Shaping a nanobody against a DUF4440 protein

The target is a DUF4440 domain-containing protein from Geobacteraceae, and the sequence used here may be just one domain of it. The site is a surface where helices meet strands and loops, mixing aromatic and aliphatic side chains with charged ones.

Target sequence: MKRAVFCLLILIIAGCGGSEADRQAVTAVAVKRQQALNSKDIALYISLLSGDYQDKGKNLAAKKAELEATFNAFDRLDYRFSDPRVDIKGDRATISGDYVLRVTTKGKDLSLEGKEHILLKKEHGGWKIIGGL

Starting nanobody (VHH): QVQLVESGGGLVQPGGSLRLSCAASRSISTDSILGWYRQAPGKERESVASHLSPGFTSYADSVKGRFTISRDNAKNTVYLQMNSLKPEDTAVYYCTTRSFFRSRYSWGQGTQVTVSS

Predicted complex (target, then binder):
């Protein structure tokens, strides 16, 4: 019975080819980014970014430093990204959607709602974020 | 308690750029949401941009891709870079902060931005 895999269909890539495999791979980047934020996993988060990341005057090293500062500022992060839209053209993609970030410090909570528009490029190691962060 | 003073407004042609500044009277900690709001004549005040931390910002749909909020901790200053300005961006722009330990917003006096031919 393969229906037990339905709960993992967004993660099941086996046997899919062409643009569907790319769509699933790009979506997985967003899922892994959410996981990295919620677990404060610097290494996982940075692994999703291109070594050539450059956006608004900030490179990969700058984004890493920003992430470290954010993780140090808050006791907990609870990031939820919803309703992702994936648009793929050749070796480029975008992921758009809404997020809610809850942060906790000293027992107090604060939340921010926002929108993501994340730019990706297909590289030899897979789809990597090149901007939009 | 924190005093905020906006500056950098003015008259600009459509398609132009302005950078608004918001000077804070004391250090603004990383546990504060920083924001820009605007109010056009006859309209309600609306959120334009919010900044929780360098990697987490929020923008109104009408300004997304054109406006960028940022902060400079060394100068106790928050910025709003406004590019590709449109007549619909004409408003008084207000800077605000809200900390975890205070539920009230602190507001500046506002700076006028006018986008007109």
């Amino acid at each position: 019975m393969k229906r037990a895999v339905f709960c993992l269909l967004i993660l099941i890539i086996a046997g899919c080819g062409g643009s569907e495999a790319d769509r699933q791979a790009v979506t997985a980047v967003a899922v892994k980014r959410q996981q990295a934020l919620n677990s404060k996993d610097i290494a996982l988060y940075i692994s999703l970014l291109s070594g050539d990341y450059q956006d608004k005057g900030k490179n990969l090293a700058a984004k890493k430093a920003e992430l470290e500062a954010t993780f140090n500022a808050f006791d907990r992060l609870d990031y939820r990204f919803s309703d992702p839209r994936v648009d793929i053209k050749g070796d480029r993609a975008t992921i758009s959607g809404d997020y809610v970030l809850r942060v906790t410090t000293k027992g107090k909570d604060l939340s921010l709602e926002g929108k993501e528009h994340i730019l990706l490029k297909k590289e030899h190691g897979g789809w990597k974020i090149i901007g939009g962060l | 308690q924190v005093q905020l003073v906006e500056s950098g407004g003015g008259l600009v042609q459509p398609g132009g750029s302005l950078r608004l500044s918001c000077a804070a009277s004391r250090s603004i900690s990383t546990d504060s949401i920083l924001g820009w709001y605007r109010q056009a004549p006859g309209k309600e005040r609306e959120s334009v941009a919010s900044h929780l931390s360098p990697g987490f910002t929020s923008y109104a749909d009408s300004v997304k891709g054109r406006f960028t909020i940022s902060r400079d901790n060394a100068k106790n200053t928050v910025y709003l870079q406004m590019n590709s300005l449109k007549p619909e961006d004409t408003a008084v722009y207000y800077c605000t902060t809200r900390s975890f330990f205070r539920s009230r917003y602190s507001w500046g006096q506002g700076t006028q931005v006018t986008v007109s031919s």

Residues are numbered sequentially along each chain, not by an antibody scheme. The target's helices contribute Leu37, Glu66 and Thr70, its loops Phe74 and Lys106, and its strands Tyr79, Tyr99, Leu101, Val103 and the stretch from Lys108 to Glu116.

Every structure and every effect on binding described here is computed, not measured. Each design makes one replacement in the baseline, which is the starting nanobody until a higher-ranking design takes over.

1. What does L52V do in the nanobody's CDR2? Prediction: binding is much weaker. Leu52 rests against the target's Phe74, Leu101 and Val103, and with valine the model finds no reliable way to place the nanobody. Valine is still hydrophobic, but it is shorter and branches next to the backbone, so it probably fits this patch poorly.

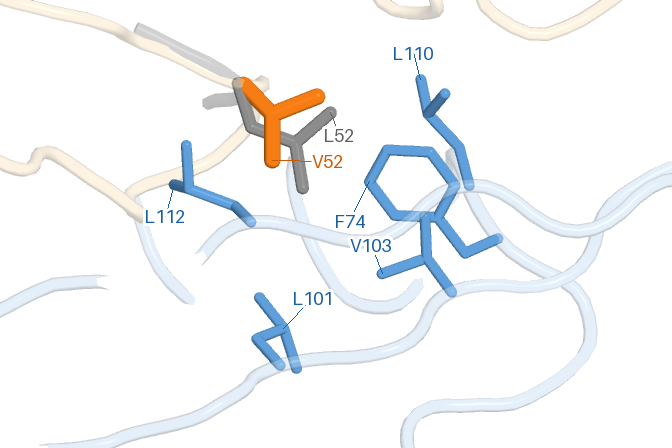
L52V overlaid on the baseline pose near target Phe74, Leu101 and Val103, with the old side chain gray, the new one orange and target residues blue. The close-ups each come from a single predicted structure, whose polar contacts are dashed; some don't hold up in repeat predictions, and the text doesn't count them.

2. How does a long, charged side chain fare there, in L52R? Prediction: this design ranks far lower. Leucine's contacts give way to an uncertain binding arrangement. The target's Phe74, Leu101 and Val103 offer nothing to offset a positive charge, which likely makes arginine costly to bury.

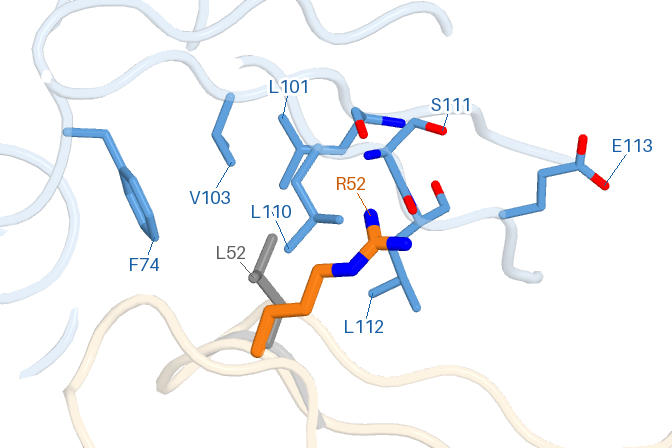
L52R overlaid on the baseline pose, with target Phe74, Leu101, Val103 and Leu110 to Glu113.

3. What happens when T57S removes a methyl group in CDR2? Prediction: the modelled interaction gets weaker. Thr57 makes a backbone hydrogen bond to the target's Tyr99, whereas the serine version has no dependable pose. Serine has the same backbone atoms, so the contact alone does not explain this. Threonine's branching may help hold the chain extended.

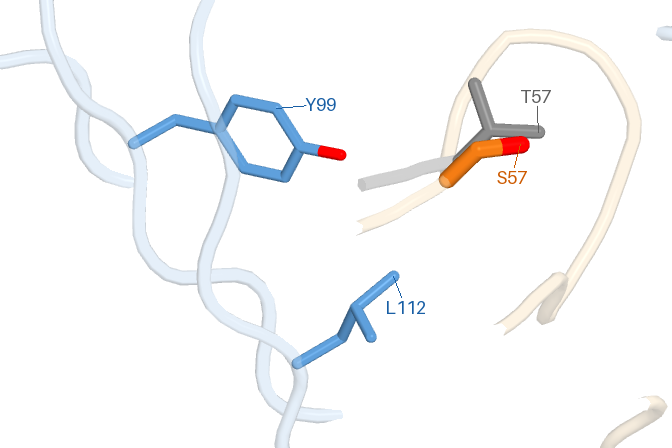
T57S beside target Tyr99 and Leu112.

4. Next door, what is the effect of S58G? Prediction: it is a much poorer predicted binder. Ser58 lies against the target's Leu112 and hydrogen bonds to the backbone of Glu113. With glycine, the complex cannot be modelled with confidence. Losing the side chain and loosening the backbone could both undermine a close fit along this target strand.

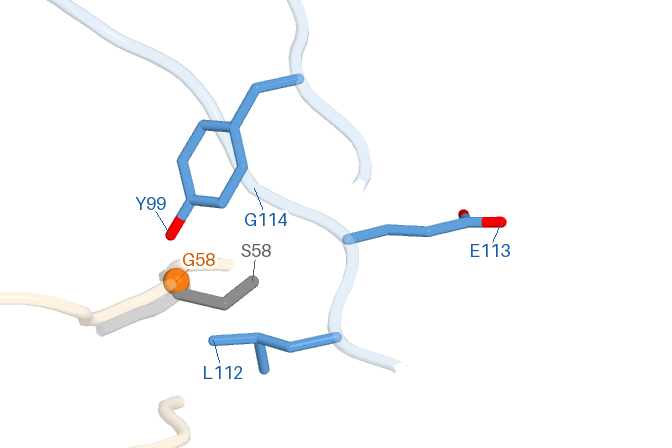
S58G with target Tyr99, Leu112, Glu113 and Gly114.

5. Turning to CDR3, what does F101L change? Prediction: binding stays about the same. The nanobody's Phe101 leans on the target's Lys106, while leucine keeps no consistent contact with the target. A ring against a flexible loop lysine apparently contributes little. The baseline keeps phenylalanine.

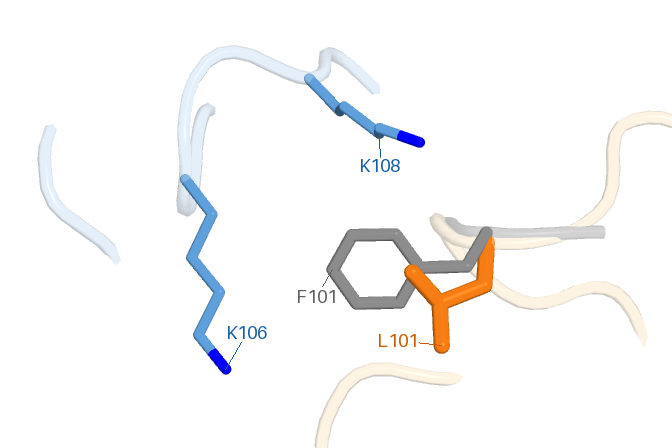
F101L near target Lys106 and Lys108.

6. How does CDR1 respond to I33M? Prediction: binding is stronger. The nanobody's Ile33 touches the target's Leu110, and methionine does too. Nearby, the nanobody's Asp31 gains a contact with the target's Phe74. An unbranched, flexible side chain may let CDR1 settle more comfortably while preserving the hydrophobic contact. I33M joins the baseline.

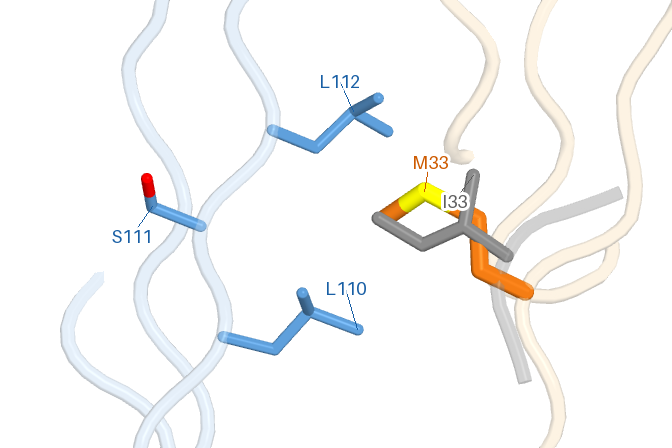
I33M beside target Leu110, Ser111 and Leu112.

7. Back in CDR2, what follows from P54T? Prediction: the replacement is expected to impair binding severely. Pro54 sits against Glu66 on a target helix, and the threonine design has no convincing placement. Proline restricts the backbone, so its main job may be to shape the turn that presents the neighbouring nanobody residues.

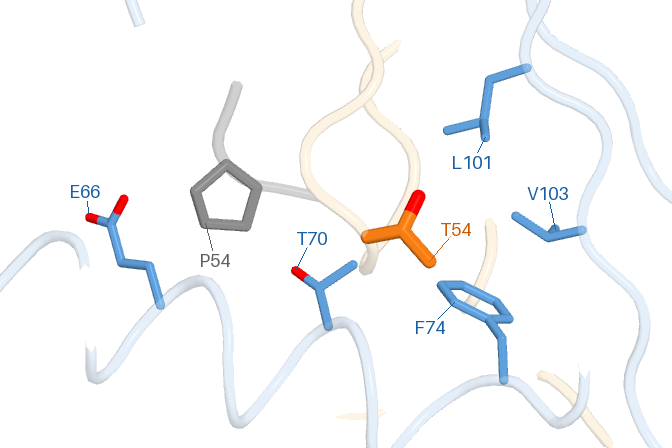
P54T overlaid on the baseline pose, with target Glu66, Thr70, Phe74, Leu101 and Val103.

8. What about an aromatic ring in CDR2, with L52F? Prediction: the modelled interaction gets far weaker. In the current baseline, Leu52 reaches the target's Leu112 as well as Phe74, Leu101 and Val103. Phenylalanine leaves the pose unresolved. Together with valine and arginine, this suggests that the patch needs leucine's size and shape as well as its hydrophobicity.

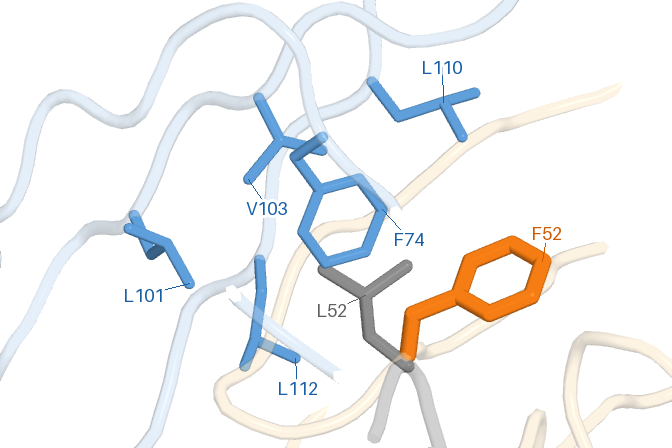
L52F among target Phe74, Leu101, Val103, Leu110 and Leu112.

9. What comes of exchanging a ring for a branched chain in CDR3, with F100I? Prediction: binding is much stronger. Isoleucine keeps phenylalanine's contacts with the target's Phe74, Val103, Thr105, Lys108, Asp109 and Leu110, and adds Thr104. The target's Leu110 also changes partners, gaining the nanobody's Leu52 and losing Met33. The more compact side chain plausibly nestles closer to these strands. F100I is carried forward alongside I33M.

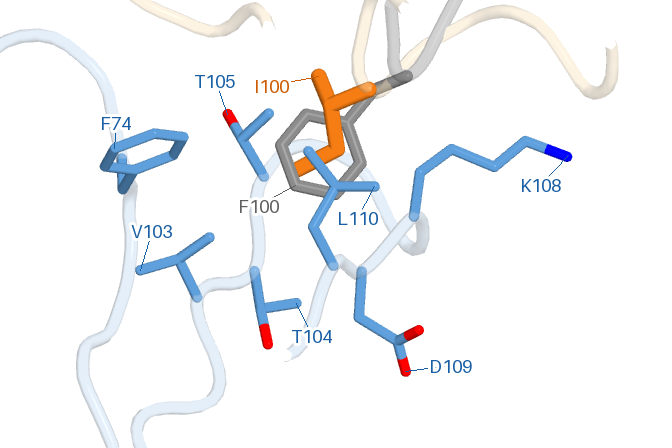
F100I with target Phe74, Val103 to Thr105 and Lys108 to Leu110.

10. How does an acidic residue do in CDR2, in P54D? Prediction: the design ranks far below the baseline. Proline's contact with the target's Glu66 is replaced by an uncertain pose. Aspartate could be repelled by that glutamate, but neutral threonine also fares badly, so losing proline's rigidity is the simpler shared explanation.

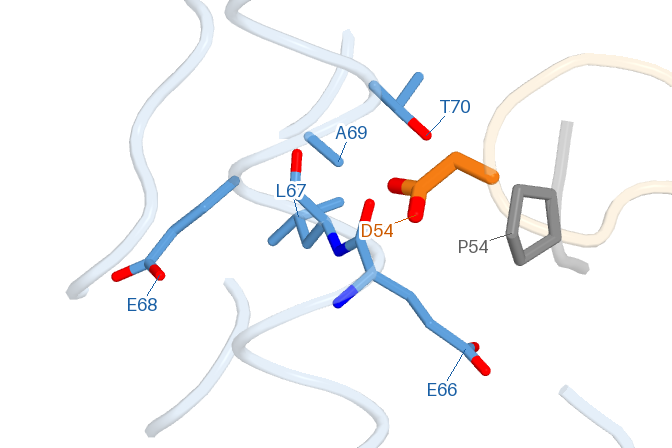
P54D overlaid on the baseline pose, beside target Glu66 to Thr70.

11. What does a larger ring do in CDR2, with F56W? Prediction: binding is much weaker. The nanobody's Phe56 sits among the target's Leu37, Tyr79, Tyr99 and Leu101. Tryptophan keeps these neighbours and also touches Thr70. Elsewhere, though, the nanobody's Asp31 and Ile100 lose contact with the target's Phe74, and its Ser53 stops packing against Thr70. The bulkier ring seems to gain a local contact by shifting the rest of the interface.

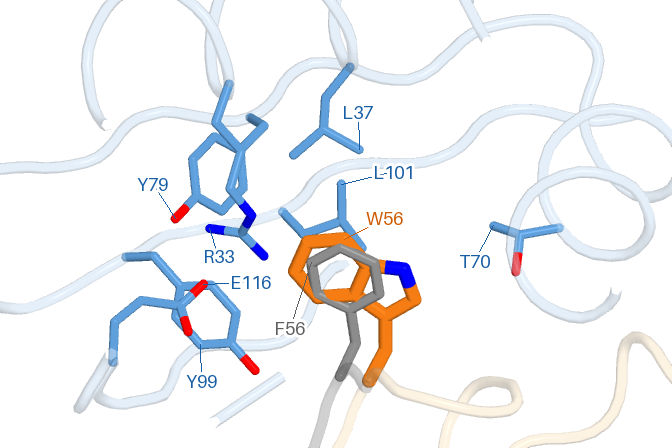
F56W with target Leu37, Thr70, Tyr79, Tyr99 and Leu101.

12. At the start of CDR2, what is the effect of S50N? Prediction: the ranking is essentially unchanged. Ser50 only grazes the target's Leu112, and asparagine does the same. This position appears to have room for a slightly larger polar group without making use of it. Serine stays.

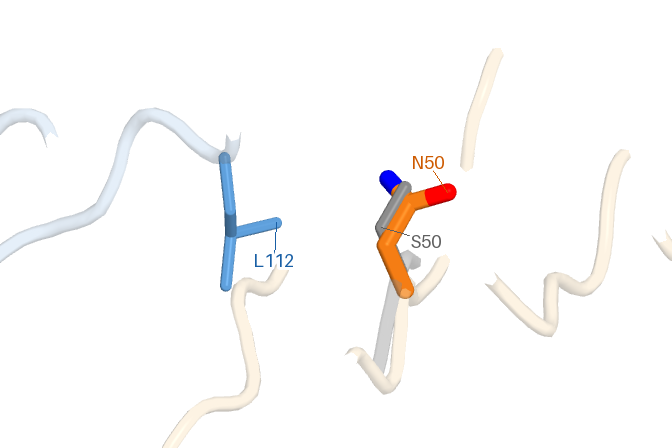
S50N near target Leu112.

13. And an aliphatic side chain in CDR2, with F56L? Prediction: this is a far poorer predicted binder. Phenylalanine's contacts with the target's Leu37, Tyr79, Tyr99 and Leu101 give way to a complex the model cannot settle. Leucine probably underfills the pocket and offers no flat face to the tyrosines. With tryptophan also disfavoured, the size requirement looks narrow.

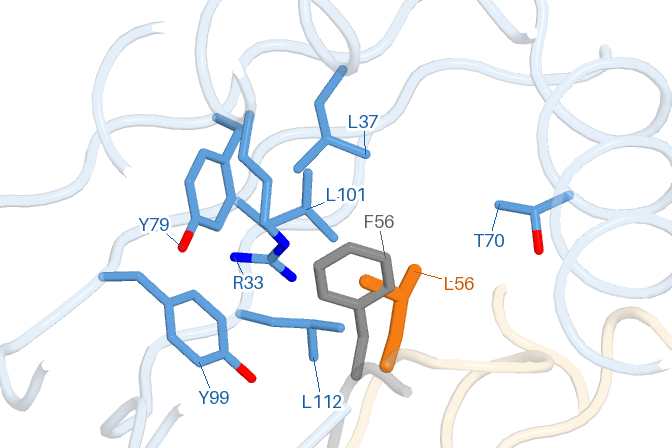
F56L with target Leu37, Tyr79, Tyr99 and Leu101.

14. What happens with S58Y, also in CDR2? Prediction: the modelled interaction weakens sharply. Serine's packing on the target's Leu112 and its hydrogen bond to the Glu113 backbone have no reliable counterpart in the tyrosine model. Tyrosine carries a hydroxyl too, but far out on a bulky ring. Taken with glycine, this points to a need for a small polar side chain.

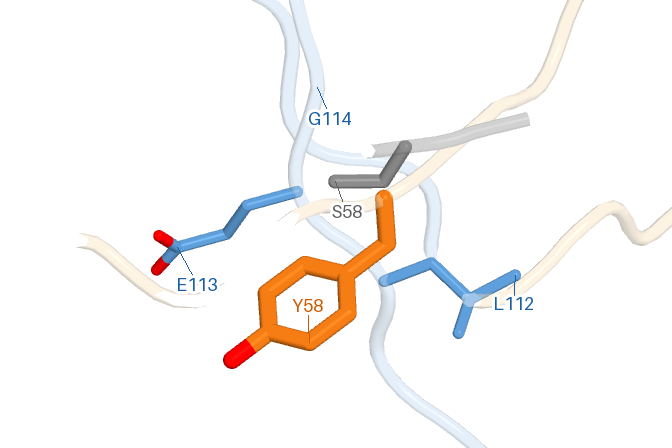
S58Y beside target Leu112, Glu113 and Gly114.

15. What does an added methyl group in CDR2 bring, in S50T? Prediction: binding is about level with the baseline. Threonine makes a fuller contact with the target's Leu112 than serine does. Meanwhile, the nanobody's Met33 leaves Leu112 and regains the target's Leu110. The contacts seem to be redistributed with no net benefit, and the replacement is not kept.

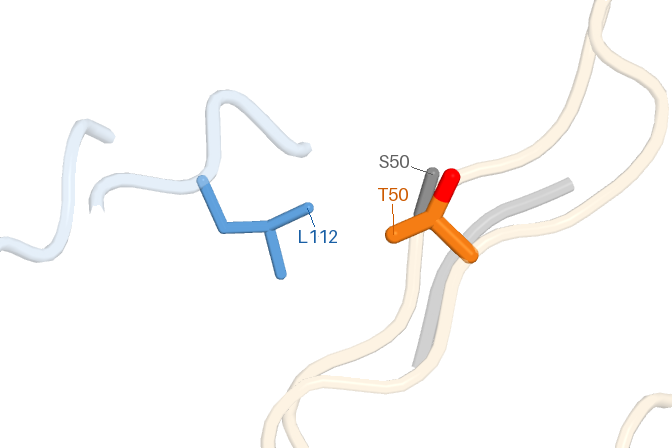
S50T near target Leu112.

16. How does swapping an acid for an amide in CDR1 work out, with D31N? Prediction: the replacement is expected to improve binding. Asp31 touches the target's Phe74, and asparagine holds that contact while extending to Ala73. A neutral amide of similar size is likely easier to place against these nonpolar residues than a carboxylate. D31N enters the baseline with I33M and F100I.

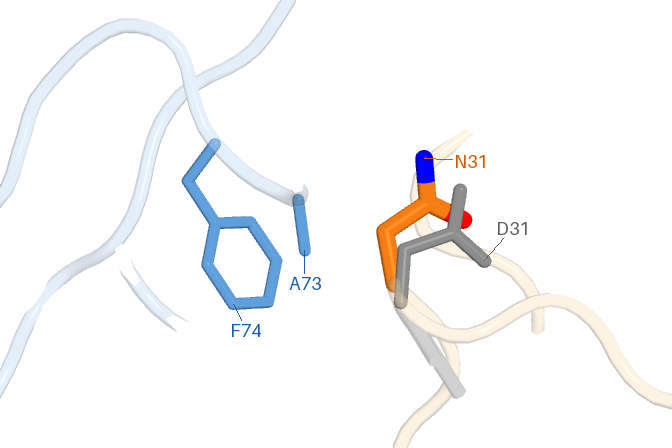
D31N beside target Ala73 and Phe74.

17. What does adding a hydroxyl to the CDR2 ring do, in F56Y? Prediction: binding is far weaker. Where phenylalanine fits among the target's Leu37, Tyr79, Tyr99 and Leu101, tyrosine yields no trustworthy pose. Its hydroxyl may lack space or a hydrogen-bond partner. Like tryptophan and leucine, it suggests a pocket closely matched to a plain phenyl ring.

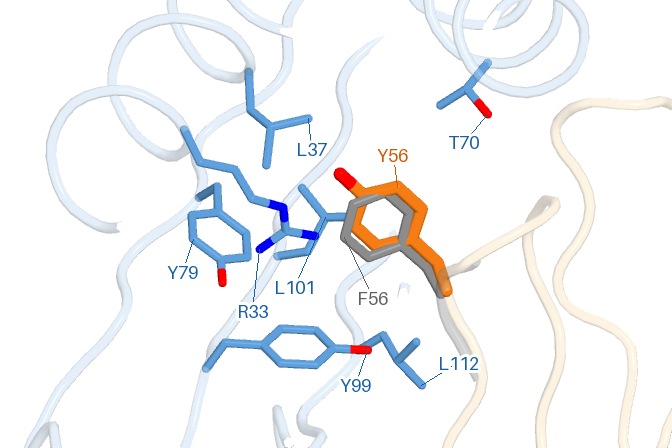
F56Y overlaid on the baseline pose, with target Leu37, Tyr79, Tyr99 and Leu101.

18. How does a longer amide fare in CDR2, with S50Q? Prediction: the modelled interaction is much the same. Glutamine rests against the target's Leu112, which serine only brushes. As with threonine, the extra contact brings no clear gain, so this position looks tolerant of modest polar changes. The baseline retains serine.

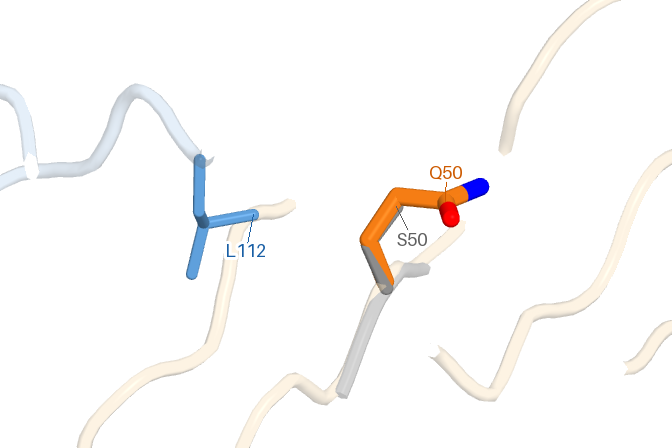
S50Q near target Leu112.

The best design overall is design 16, which combines D31N, I33M and F100I. It ranks far above the starting nanobody, and its interface is modelled with confidence.

Final nanobody: QVQLVESGGGLVQPGGSLRLSCAASRSISTNSMLGWYRQAPGKERESVASHLSPGFTSYADSVKGRFTISRDNAKNTVYLQMNSLKPEDTAVYYCTTRSIFRSRYSWGQGTQVTVSS

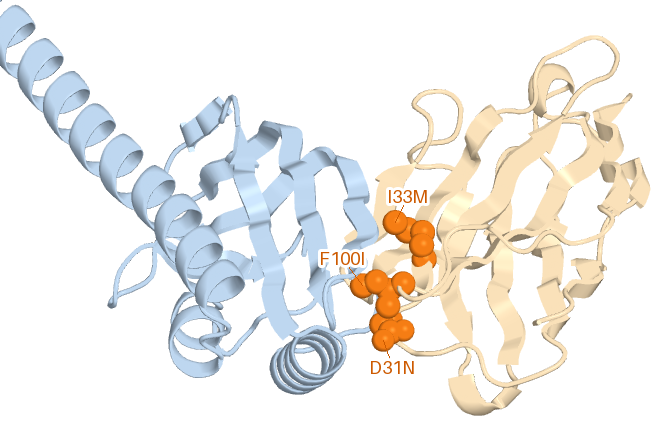
The final complex, with the target pale blue, the nanobody pale orange and the side chains from D31N, I33M and F100I as orange spheres.

So what does this target want from a binder? The predictions favor keeping the core of CDR2 intact. The nanobody's Leu52 covers the hydrophobic patch formed by the target's Phe74, Leu101, Val103, Leu110 and Leu112, while its Phe56 fills the pocket lined by Leu37, Tyr79, Tyr99 and Leu101. Rigid Pro54 is preferred opposite the target's Glu66. Thr57 and small, polar Ser58 supply hydrogen bonds to the target's Tyr99 and Glu113. Ser53 bonds to the target's Thr70, though its importance is untested.

Around that core, the predictions favor compact, branched Ile100 in CDR3 against the target's Phe74 and the strands bearing Val103 and Leu110. In CDR1, they favor flexible, hydrophobic Met33 over the target's Leu110 and Leu112, and neutral Asn31 beside its Ala73 and Phe74. Nanobody positions 50 and 101 accept the replacements tried with little predicted effect.

The changes to avoid, on these predictions, are a different size or a charge at nanobody position 52, loss of proline at 54, a larger, smaller or more polar side chain at 56, serine at 57, and glycine or a bulky ring at 58.